# Substitutions in a minibinder against protoporphyrinogen IX dehydrogenase

The target is bacterial protoporphyrinogen IX dehydrogenase [quinone].

Target sequence: MSNILIVYSTVHGQTRKICDYMQEKLEAAGETVTLSALQDKPDLSAFDKVFIGASIRHGKHRPELYQYVAANKALLDTKPNGFFSVSLVARKPGKNTPETNMYMQAFLKQSEWQPKELEVFGGNLDYQYYGPMDRNIIRFIMWITKGPTDPHTKVEYTDWAKVDNYVERILSA

Starting binder: QDHEEKRRIVLRMLELIEKRLEERGVENEEALRKIRRILDRYRNGKPDDDPEDMLEFLLEYFQ

The predicted pose of the binder on its target:
């Protein structure tokens, strides 16, 4: 039995949904899980394992993520740990692994932290998230790239088998 | 005709993307370089270029 902290940074809710799913599975396996939003700057010292999940906002992970990691890197390195990134780009073959995803690679370089358990997950598309101008821009991009353009589209790109695999890696950490 | 009207629509939308990214400030320098390269090709008579890879990366700037 472990005391696990999962810290999340979410934009439209998909990263939080992934973390809620992880909590449910980990608790079913007998673990104790605390979910905390990144902006609450949780104290990780009381936890046996620490995992961080973050979405992309305006083309990058939020600056608060880098601040939190920098402030806690030394303690993170003493514990089983991991980081996962959530983005629309991670839906694409050839960009859906830590080694091939540009946002994960940028995070590793900029944070100078080497998490033990890395993963990337596809986010979700819901045109209701956007104001009219951004919605039409995204619809245009999707039209060119042969994705969904119906303004009522809701698509979840998250590969839940990969999430299940990551839960097993948390348990074994 | 149809091709010219579609080209005009595509160019107009690319200009809107550029304007929207400019409104978000300097944090979008990479995205602005990408969209401006596409615009330059369209304006200089290279409308057959496939901007798909460039536009895929731009999706994240609108998140």
């Amino acid at each position: 039995m472990s005391n696990i902290l999962i810290v999340y940074s979410t934009v439209h809710g998909q990263t939080r949904k992934i973390c809620d799913y992880m909590q449910e599975k980990l608790e079913a396996a007998g673990e104790t899980v605390t979910l905390s939003a990144l902006q609450d700057k949780p104290d990780l010292s009381a936890f046996d394992k620490v995992f961080i999940g973050a979405s992309i906002r305006h083309g990058k992970h939020r600056p608060e993520l880098y601040q939190y990691v920098a402030a806690n890197k030394a303690l993170l390195d003493t514990k089983p740990n991991g980081f996962f990134s959530v983005s629309l780009v991670a839906r694409k073959p050839g960009k859906n692994t830590p080694e091939t995803n540009m946002y994960m690679q940028a995070f590793l370089k900029q944070s100078e932290w080497q998490p033990k358990e890395l993963e990337v997950f596809g986010g979700n598309l819901d045109y209701q998230y956007y104001g009219p101008m951004d919605r039409n821009i995204i619809r245009f991009i999707m039209w060119i790239t042969k994705g969904p353009t119906d303004p009522h589209t809701k698509v979840e790109y998250t590969d839940w088998a990969k999430v299940d695999n990551y839960v097993e890696r948390i348990l074994s950490a | 005709q149809d091709h010219e009207e579609k080209r005009r629509i595509v160019l107009r939308m690319l200009e809107l993307i550029e304007k929207r990214l400019e409104e978000r400030g300097v944090e979008n320098e990479e995205a602005l370089r990408k969209i401006r390269r596409i615009l330059d090709r369209y304006r200089n008579g290279k409308p057959d270029d496939d901007p798909e890879d460039m536009l895929e990366f731009l999706l994240e700037y609108f998140q």

All structures here are computed, and every verdict on binding is a prediction drawn from them, not a measurement.

## Phe57Leu and Glu60Leu

In the binder's third helix, Phe57 rests on target Met102, while Glu60 lies against target Ile56, Ser87, Leu88, Val89 and Tyr103 and hydrogen-bonds to the backbone of Leu88 and Val89.

Replacing both with leucine is a predicted loss for binding, so the starting binder remains the working design. Leu57 still reaches target Met102, but Leu60 gives up the bonds to Leu88 and Val89. This site probably needs a hydrogen-bond acceptor, which leucine's side chain lacks.

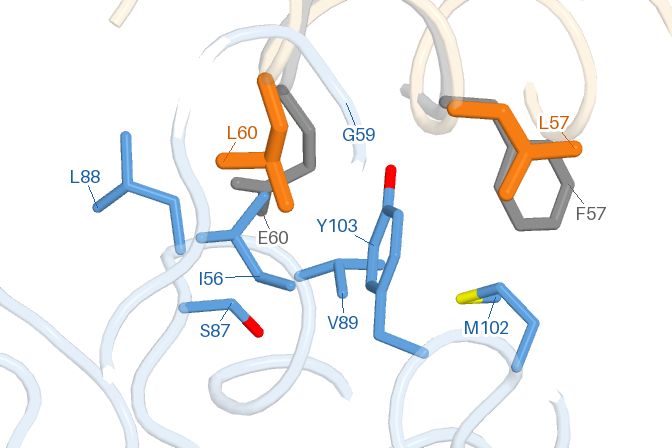
Glu60Leu and Phe57Leu near target Leu88, Val89, Met102 and Tyr103, with old side chains gray, new ones orange and target residues blue. Throughout, dashed lines are the polar contacts of just the one model drawn; some don't hold up in repeat predictions, and the text doesn't count them.

## Ile17Tyr and Glu52Ala

Binder Ile17, in the first helix, touches target Ile137 and Phe140, and Glu52, in the third, touches target Thr145.

With these substitutions, the binder is expected to bind worse. Neither new residue holds a steady contact, and binder Arg20 leaves target Met133 and Ile137. Tyrosine may be too bulky here, though the trimmed glutamate could also contribute.

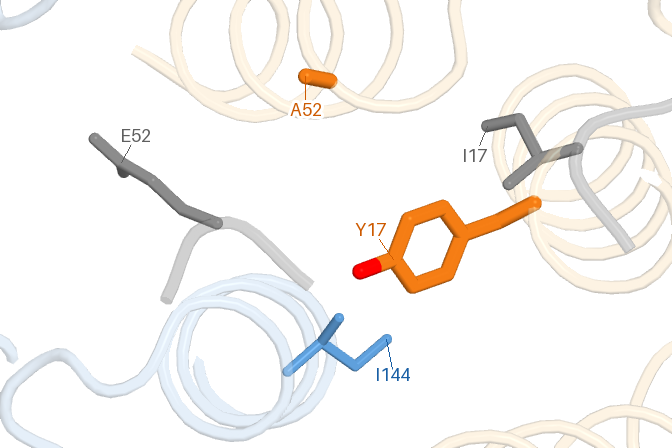
Ile17Tyr and Glu52Ala with target Ile144, the old binder laid onto the new pose.

## Leu14Ala and Glu60Asp

Binder Leu14, in the first helix, has no steady target contact, whereas Glu60 bonds to the backbone of target Leu88 and Val89.

Against the working design, this mutant's predicted binding is weaker. Asp60 keeps those bonds but no longer packs against target Val89, and Ala14 stays clear of the target. The shorter acid may fill its site less well, or alanine may weaken the binder's own packing.

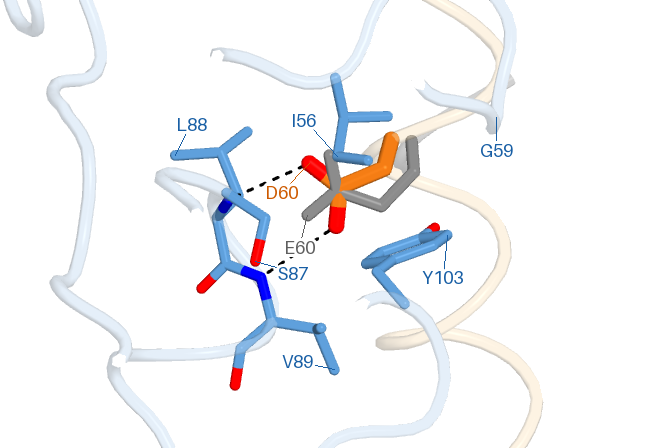
Glu60Asp beside target Ser87, Leu88, Val89 and Tyr103.

## Ile17Thr and Leu55Phe

Binder Ile17 meets target Ile137 and Phe140, and Leu55, in the third helix, meets target Ile141 and Ile144.

The model suggests that this pair may make the binder more potent, and the mutant becomes the working design. Thr17 retains only target Ile137, while Phe55 lies against Phe140 and Ile144. Binder Lys6 also gains target Trp143. The larger ring plausibly covers this hydrophobic face better as position 17 makes room, but neither substitution is tested alone.

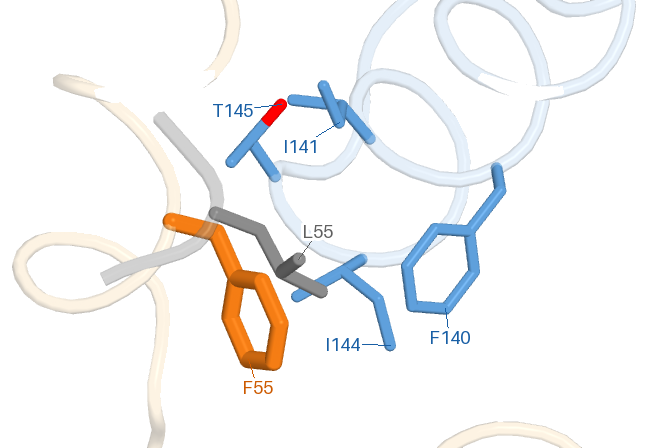
Leu55Phe among target Phe140, Ile141, Ile144 and Thr145.

## Val10Ile and Asn28Phe

Binder Val10, in the first helix, sits on target Phe140 and Trp143. The loop residue Asn28 has no steady partner on the target.

As modeled, these substitutions appear to leave binding unaffected, and they are not kept. Ile10 trades target Trp143 for Ile144. Phe28 reaches target His58, but binder Arg24 stops packing there, so gains and losses may cancel.

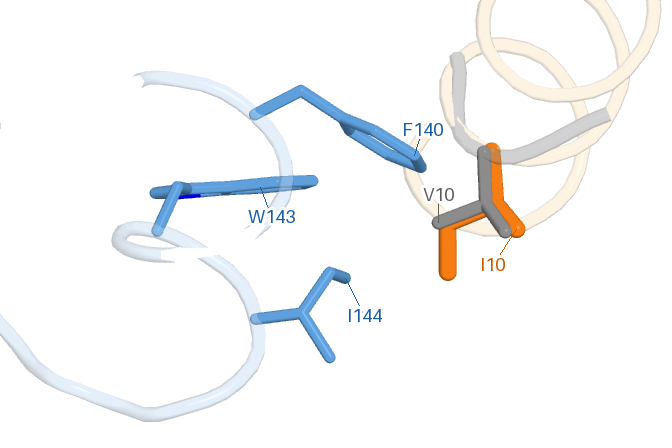
Val10Ile beside target Phe140, Trp143 and Ile144.

## Glu56Phe and Leu59Lys

In the third helix, binder Glu56 forms salt bridges with target Arg91 and Lys92, and Leu59 nestles among target Leu88, Ile138, Ile141 and Met142.

The interface after these substitutions is predicted to be far less stable. The mutant cannot be placed reliably on the target, so its contacts are unknown. Removing an acid from a basic patch and putting a charge into a hydrophobic pocket are both likely to be costly.

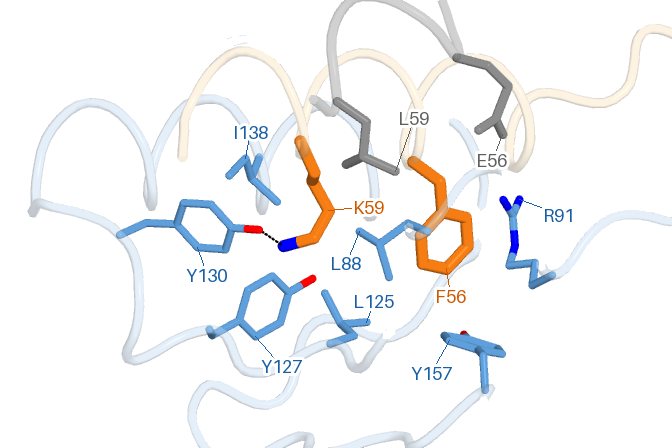
Leu59Lys and Glu56Phe with target Leu88, Arg91, Tyr130 and Ile138.

## Arg24Glu and Asp50Leu

Binder Arg24, in the first helix, packs against and hydrogen-bonds to target His58. Asp50, in a loop, makes no lasting target contact.

This pair is a computed loss for binding. Glu24 only grazes target His58, and although Leu50 gains Ile144, binder Glu60 loses its backbone bond to target Gly59 and its packing on Val89. The added hydrophobic contact apparently fails to offset these losses.

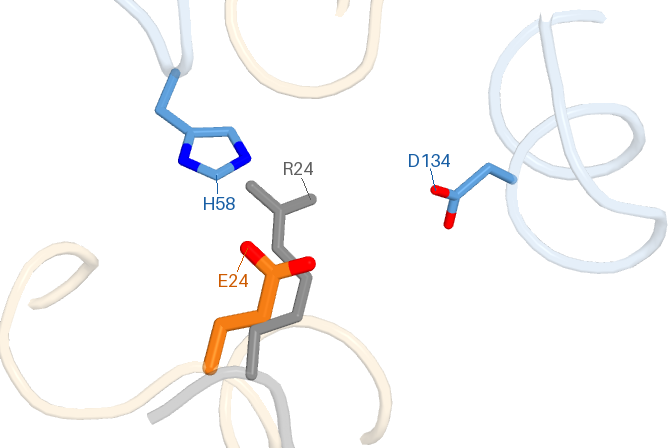
Arg24Glu near target His58 and Asp134.

## Lys6Leu and Glu60Asp

Binder Lys6, in the first helix, leans on target Trp143, and Glu60 occupies the site beside target Leu88 and Val89.

If both are replaced, the binder is predicted to bind worse. Leu6 still touches target Trp143. Asp60 adds a hydrogen bond to target Tyr103 but again loses packing on Val89. A second setback with aspartate suggests that glutamate's length matters, though the lost charge at position 6 may count too.

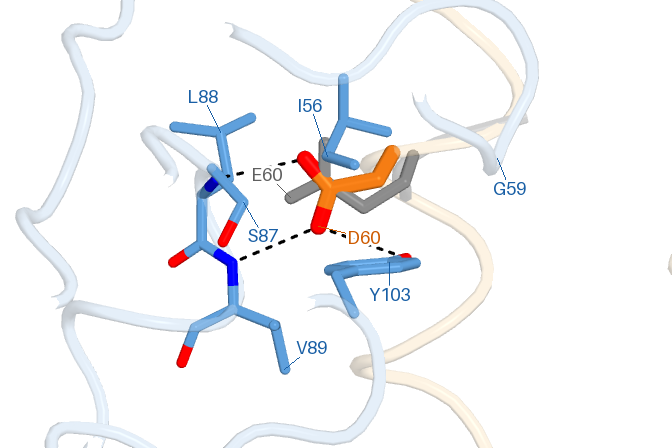
Glu60Asp among target Ile56, Leu88, Val89 and Tyr103.

## Lys6Arg and Phe57Glu

Binder Lys6 contacts target Trp143, while Phe57 now only brushes target Tyr103.

Compared with the working design, predicted binding is stronger, and both substitutions are carried forward. Arg6 stays on target Trp143, Glu57 touches Met102, and binder Asp50 gains target Ile144. Arginine's flat, charged group may suit the tryptophan ring, and glutamate may suit a partly exposed position. The credit cannot be divided.

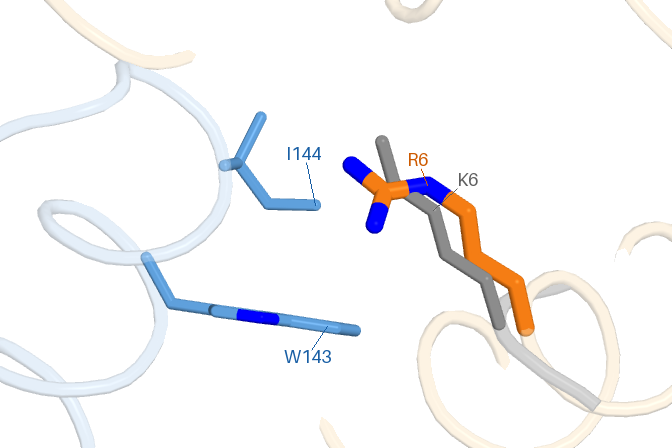
Lys6Arg beside target Trp143 and Ile144.

## Glu5Met and Val10Ile

In the first helix, binder Glu5 has no steady target contact, and Val10 touches target Phe140 and Trp143.

These substitutions are expected to leave the binder about equally potent, and the working design stands. Met5 stays off the target, while Ile10 keeps valine's partners and adds target Ile144. Position 10 seems to accept either branched side chain.

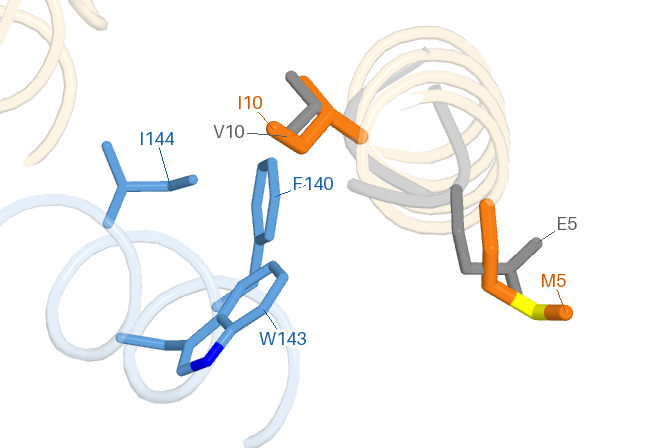
Val10Ile and Glu5Met with target Phe140, Trp143 and Ile144.

## Asn28Phe and Tyr61Met

Binder Asn28 skims target His58 and Lys60, and Tyr61, late in the third helix, covers target His58 and Gly59.

In the model, this pair appears to impair binding. Phe28 finds no steady partner, and Met61 keeps only target His58. Binder Arg20 also loses its salt bridge to target Asp134, and Glu56 slips off target Thr145. The cost may be spread over several small shifts.

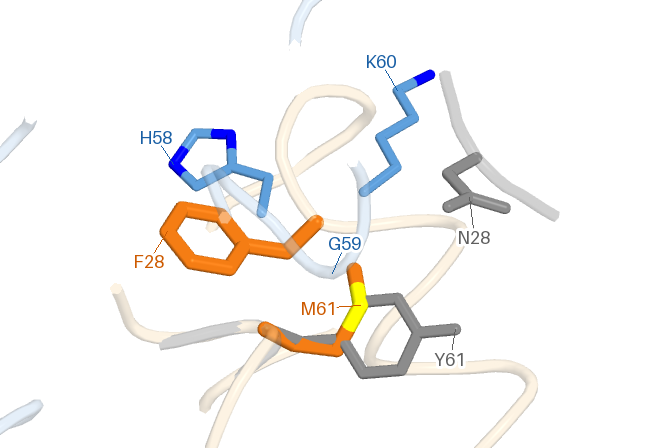
Tyr61Met and Asn28Phe near target His58, Gly59 and Lys60.

## Arg6Phe and Glu56Gln

Binder Arg6 lies on target Trp143. Glu56 pairs with target Arg91 and Lys92 and hydrogen-bonds to Thr145.

The modeled interface is plausibly less stable after these substitutions. Phe6 touches target Trp143 and Ile144, but Gln56 loses the salt bridges and hydrogen bond while still packing on Lys92 and Thr145. Since glutamine is close to glutamate in shape, the missing charge is a likely cause, though Phe6 may share the blame.

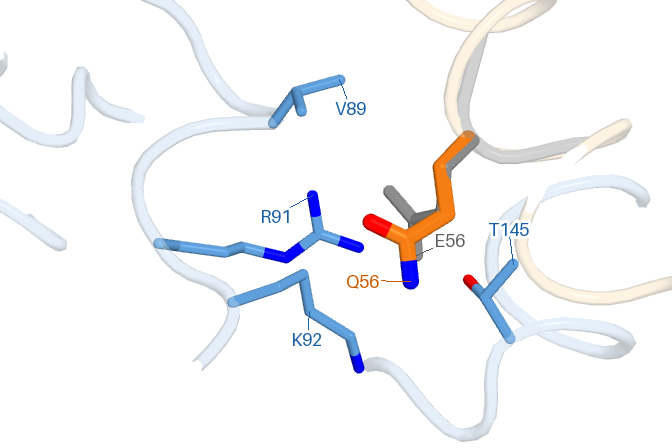
Glu56Gln beside target Val89, Arg91, Lys92 and Thr145.

## Arg20Ser and Tyr61Met

Binder Arg20, in the first helix, runs along target Met133 and Ile137 and forms a salt bridge with Asp134. Binder Tyr61 rests on target His58 and Gly59.

The pair is predicted to be roughly binding-neutral and is not adopted. Ser20 hardly reaches target Met133, and Met61 again keeps only His58. New packing by binder Val10, Glu56 and Leu58 may compensate. Neither the salt bridge nor the tyrosine looks indispensable.

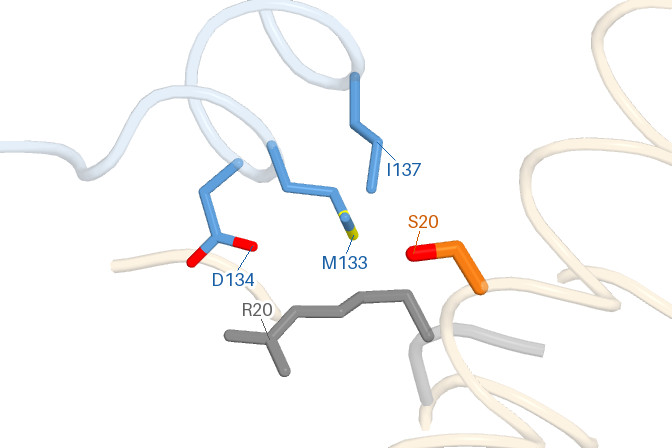
Arg20Ser near target Met133, Asp134 and Ile137.

## Leu14Pro and Tyr61Phe

Binder Leu14 now touches target Phe140, and Tyr61 contacts target His58 and Gly59.

If these substitutions are made, the binder is expected to bind far worse. Pro14 leaves the target, and Phe61 retains only His58. Methionine at position 61 loses the same contact and can be tolerated, so proline is the likelier cause. It lacks the backbone amide hydrogen that a helix needs.

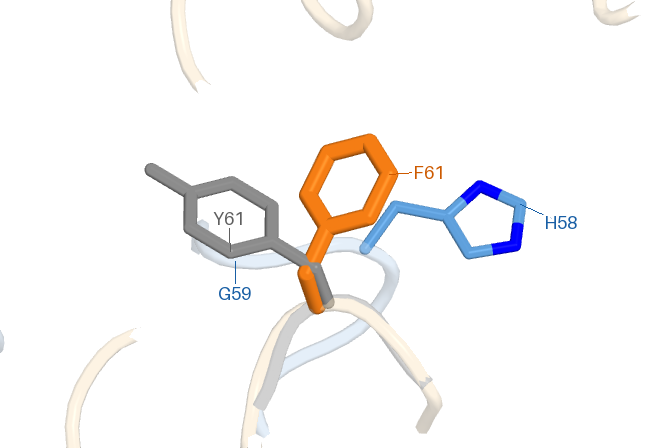
Tyr61Phe beside target His58 and Gly59.

## Arg6Asp and Gln63Glu

Binder Arg6 contacts target Trp143. The C-terminal Gln63 packs against and hydrogen-bonds to target Tyr130, and makes a backbone hydrogen bond with Arg57.

Relative to the working design, computed binding is weaker. Asp6 leaves target Trp143, as does binder Ile9. Glu63 bonds to target His12 and Tyr130 but loses the Arg57 bond and the packing on Tyr130. Both ends of the binder seem to loosen.

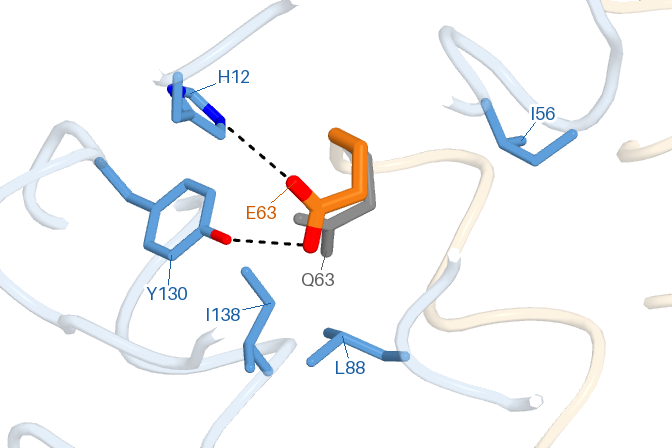
Gln63Glu near target His12, Ile56 and Tyr130.

## Arg20Met and Leu59Ile

Binder Arg20 contacts target Met133, Asp134 and Ile137, while Leu59 fills the pocket of target Leu88, Ile138, Ile141 and Met142.

The prediction is that this pair may render the binder far less potent. Met20 loses the salt bridge but keeps its packing, and Ile59 keeps all of leucine's partners, so the contacts do not explain the size of the drop. Because the Ser20 mutant tolerates losing that bridge, suspicion falls on isoleucine, whose branching near the backbone may suit the pocket or helix poorly.

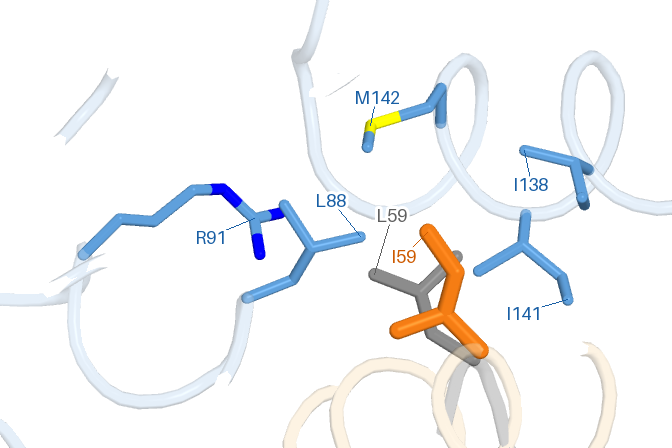
Leu59Ile among target Leu88, Ile138, Ile141 and Met142.

## Arg6Glu and Gln63Gly

Binder Arg6 rests against target Trp143, and Gln63 holds target Arg57 and Tyr130.

What is modeled here appears to impair binding severely. Glu6 scarcely touches target Trp143, and Gly63 loses the hydrogen bonds, only grazing Tyr130 and Asp134. An acid at position 6 again coincides with binder Ile9 leaving the tryptophan, and losing the terminal side chain probably adds to the damage.

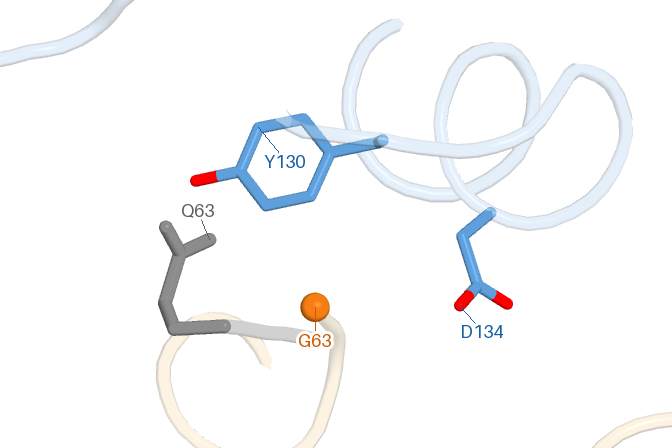
Gln63Gly near target Tyr130 and Asp134, the old binder laid onto the new pose.

## What the target wants from a binder

The best design carries Lys6Arg, Ile17Thr, Leu55Phe and Phe57Glu. It is predicted to bind far better than the starting binder, with a confidently modeled interface.

Final sequence: QDHEERRRIVLRMLELTEKRLEERGVENEEALRKIRRILDRYRNGKPDDDPEDMFEELLEYFQ

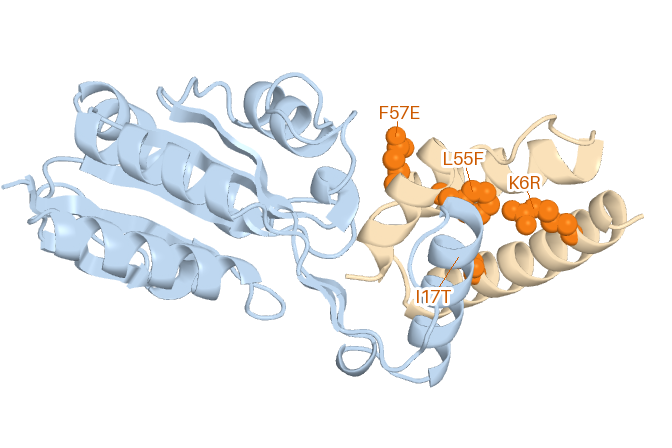
The whole final complex, with the target pale blue, the binder pale orange and side chains that differ from the start as orange spheres.

Since substitutions come in pairs, each preference is an inference. The predictions favor an interface centered on the binder's third helix, with Glu56 facing target Arg91 and Lys92, Leu59 in the hydrophobic pocket, and Glu60 reaching the backbone of target Leu88 and Val89. Binder Phe55 covers target Phe140, Ile141 and Ile144, Glu57 sits by target Met102, and Gln63 holds target Tyr130. Binder Phe62, never varied, lies against target Ile137 and Ile138.

On the binder's first helix, they favor Arg6 against target Trp143, valine or isoleucine at 10, Leu14 against target Phe140, a compact threonine at 17, and Arg24 by target His58. Binder positions 20 and 61 appear more forgiving.

The predictions argue against an acid at binder position 6, proline at 14, tyrosine at 17, an uncharged residue at 56, lysine or isoleucine at 59, leucine or aspartate at 60, and glycine or glutamate at 63. Extra hydrophobic side chains at positions 5, 28 and 50 bring no predicted gain in these mutants.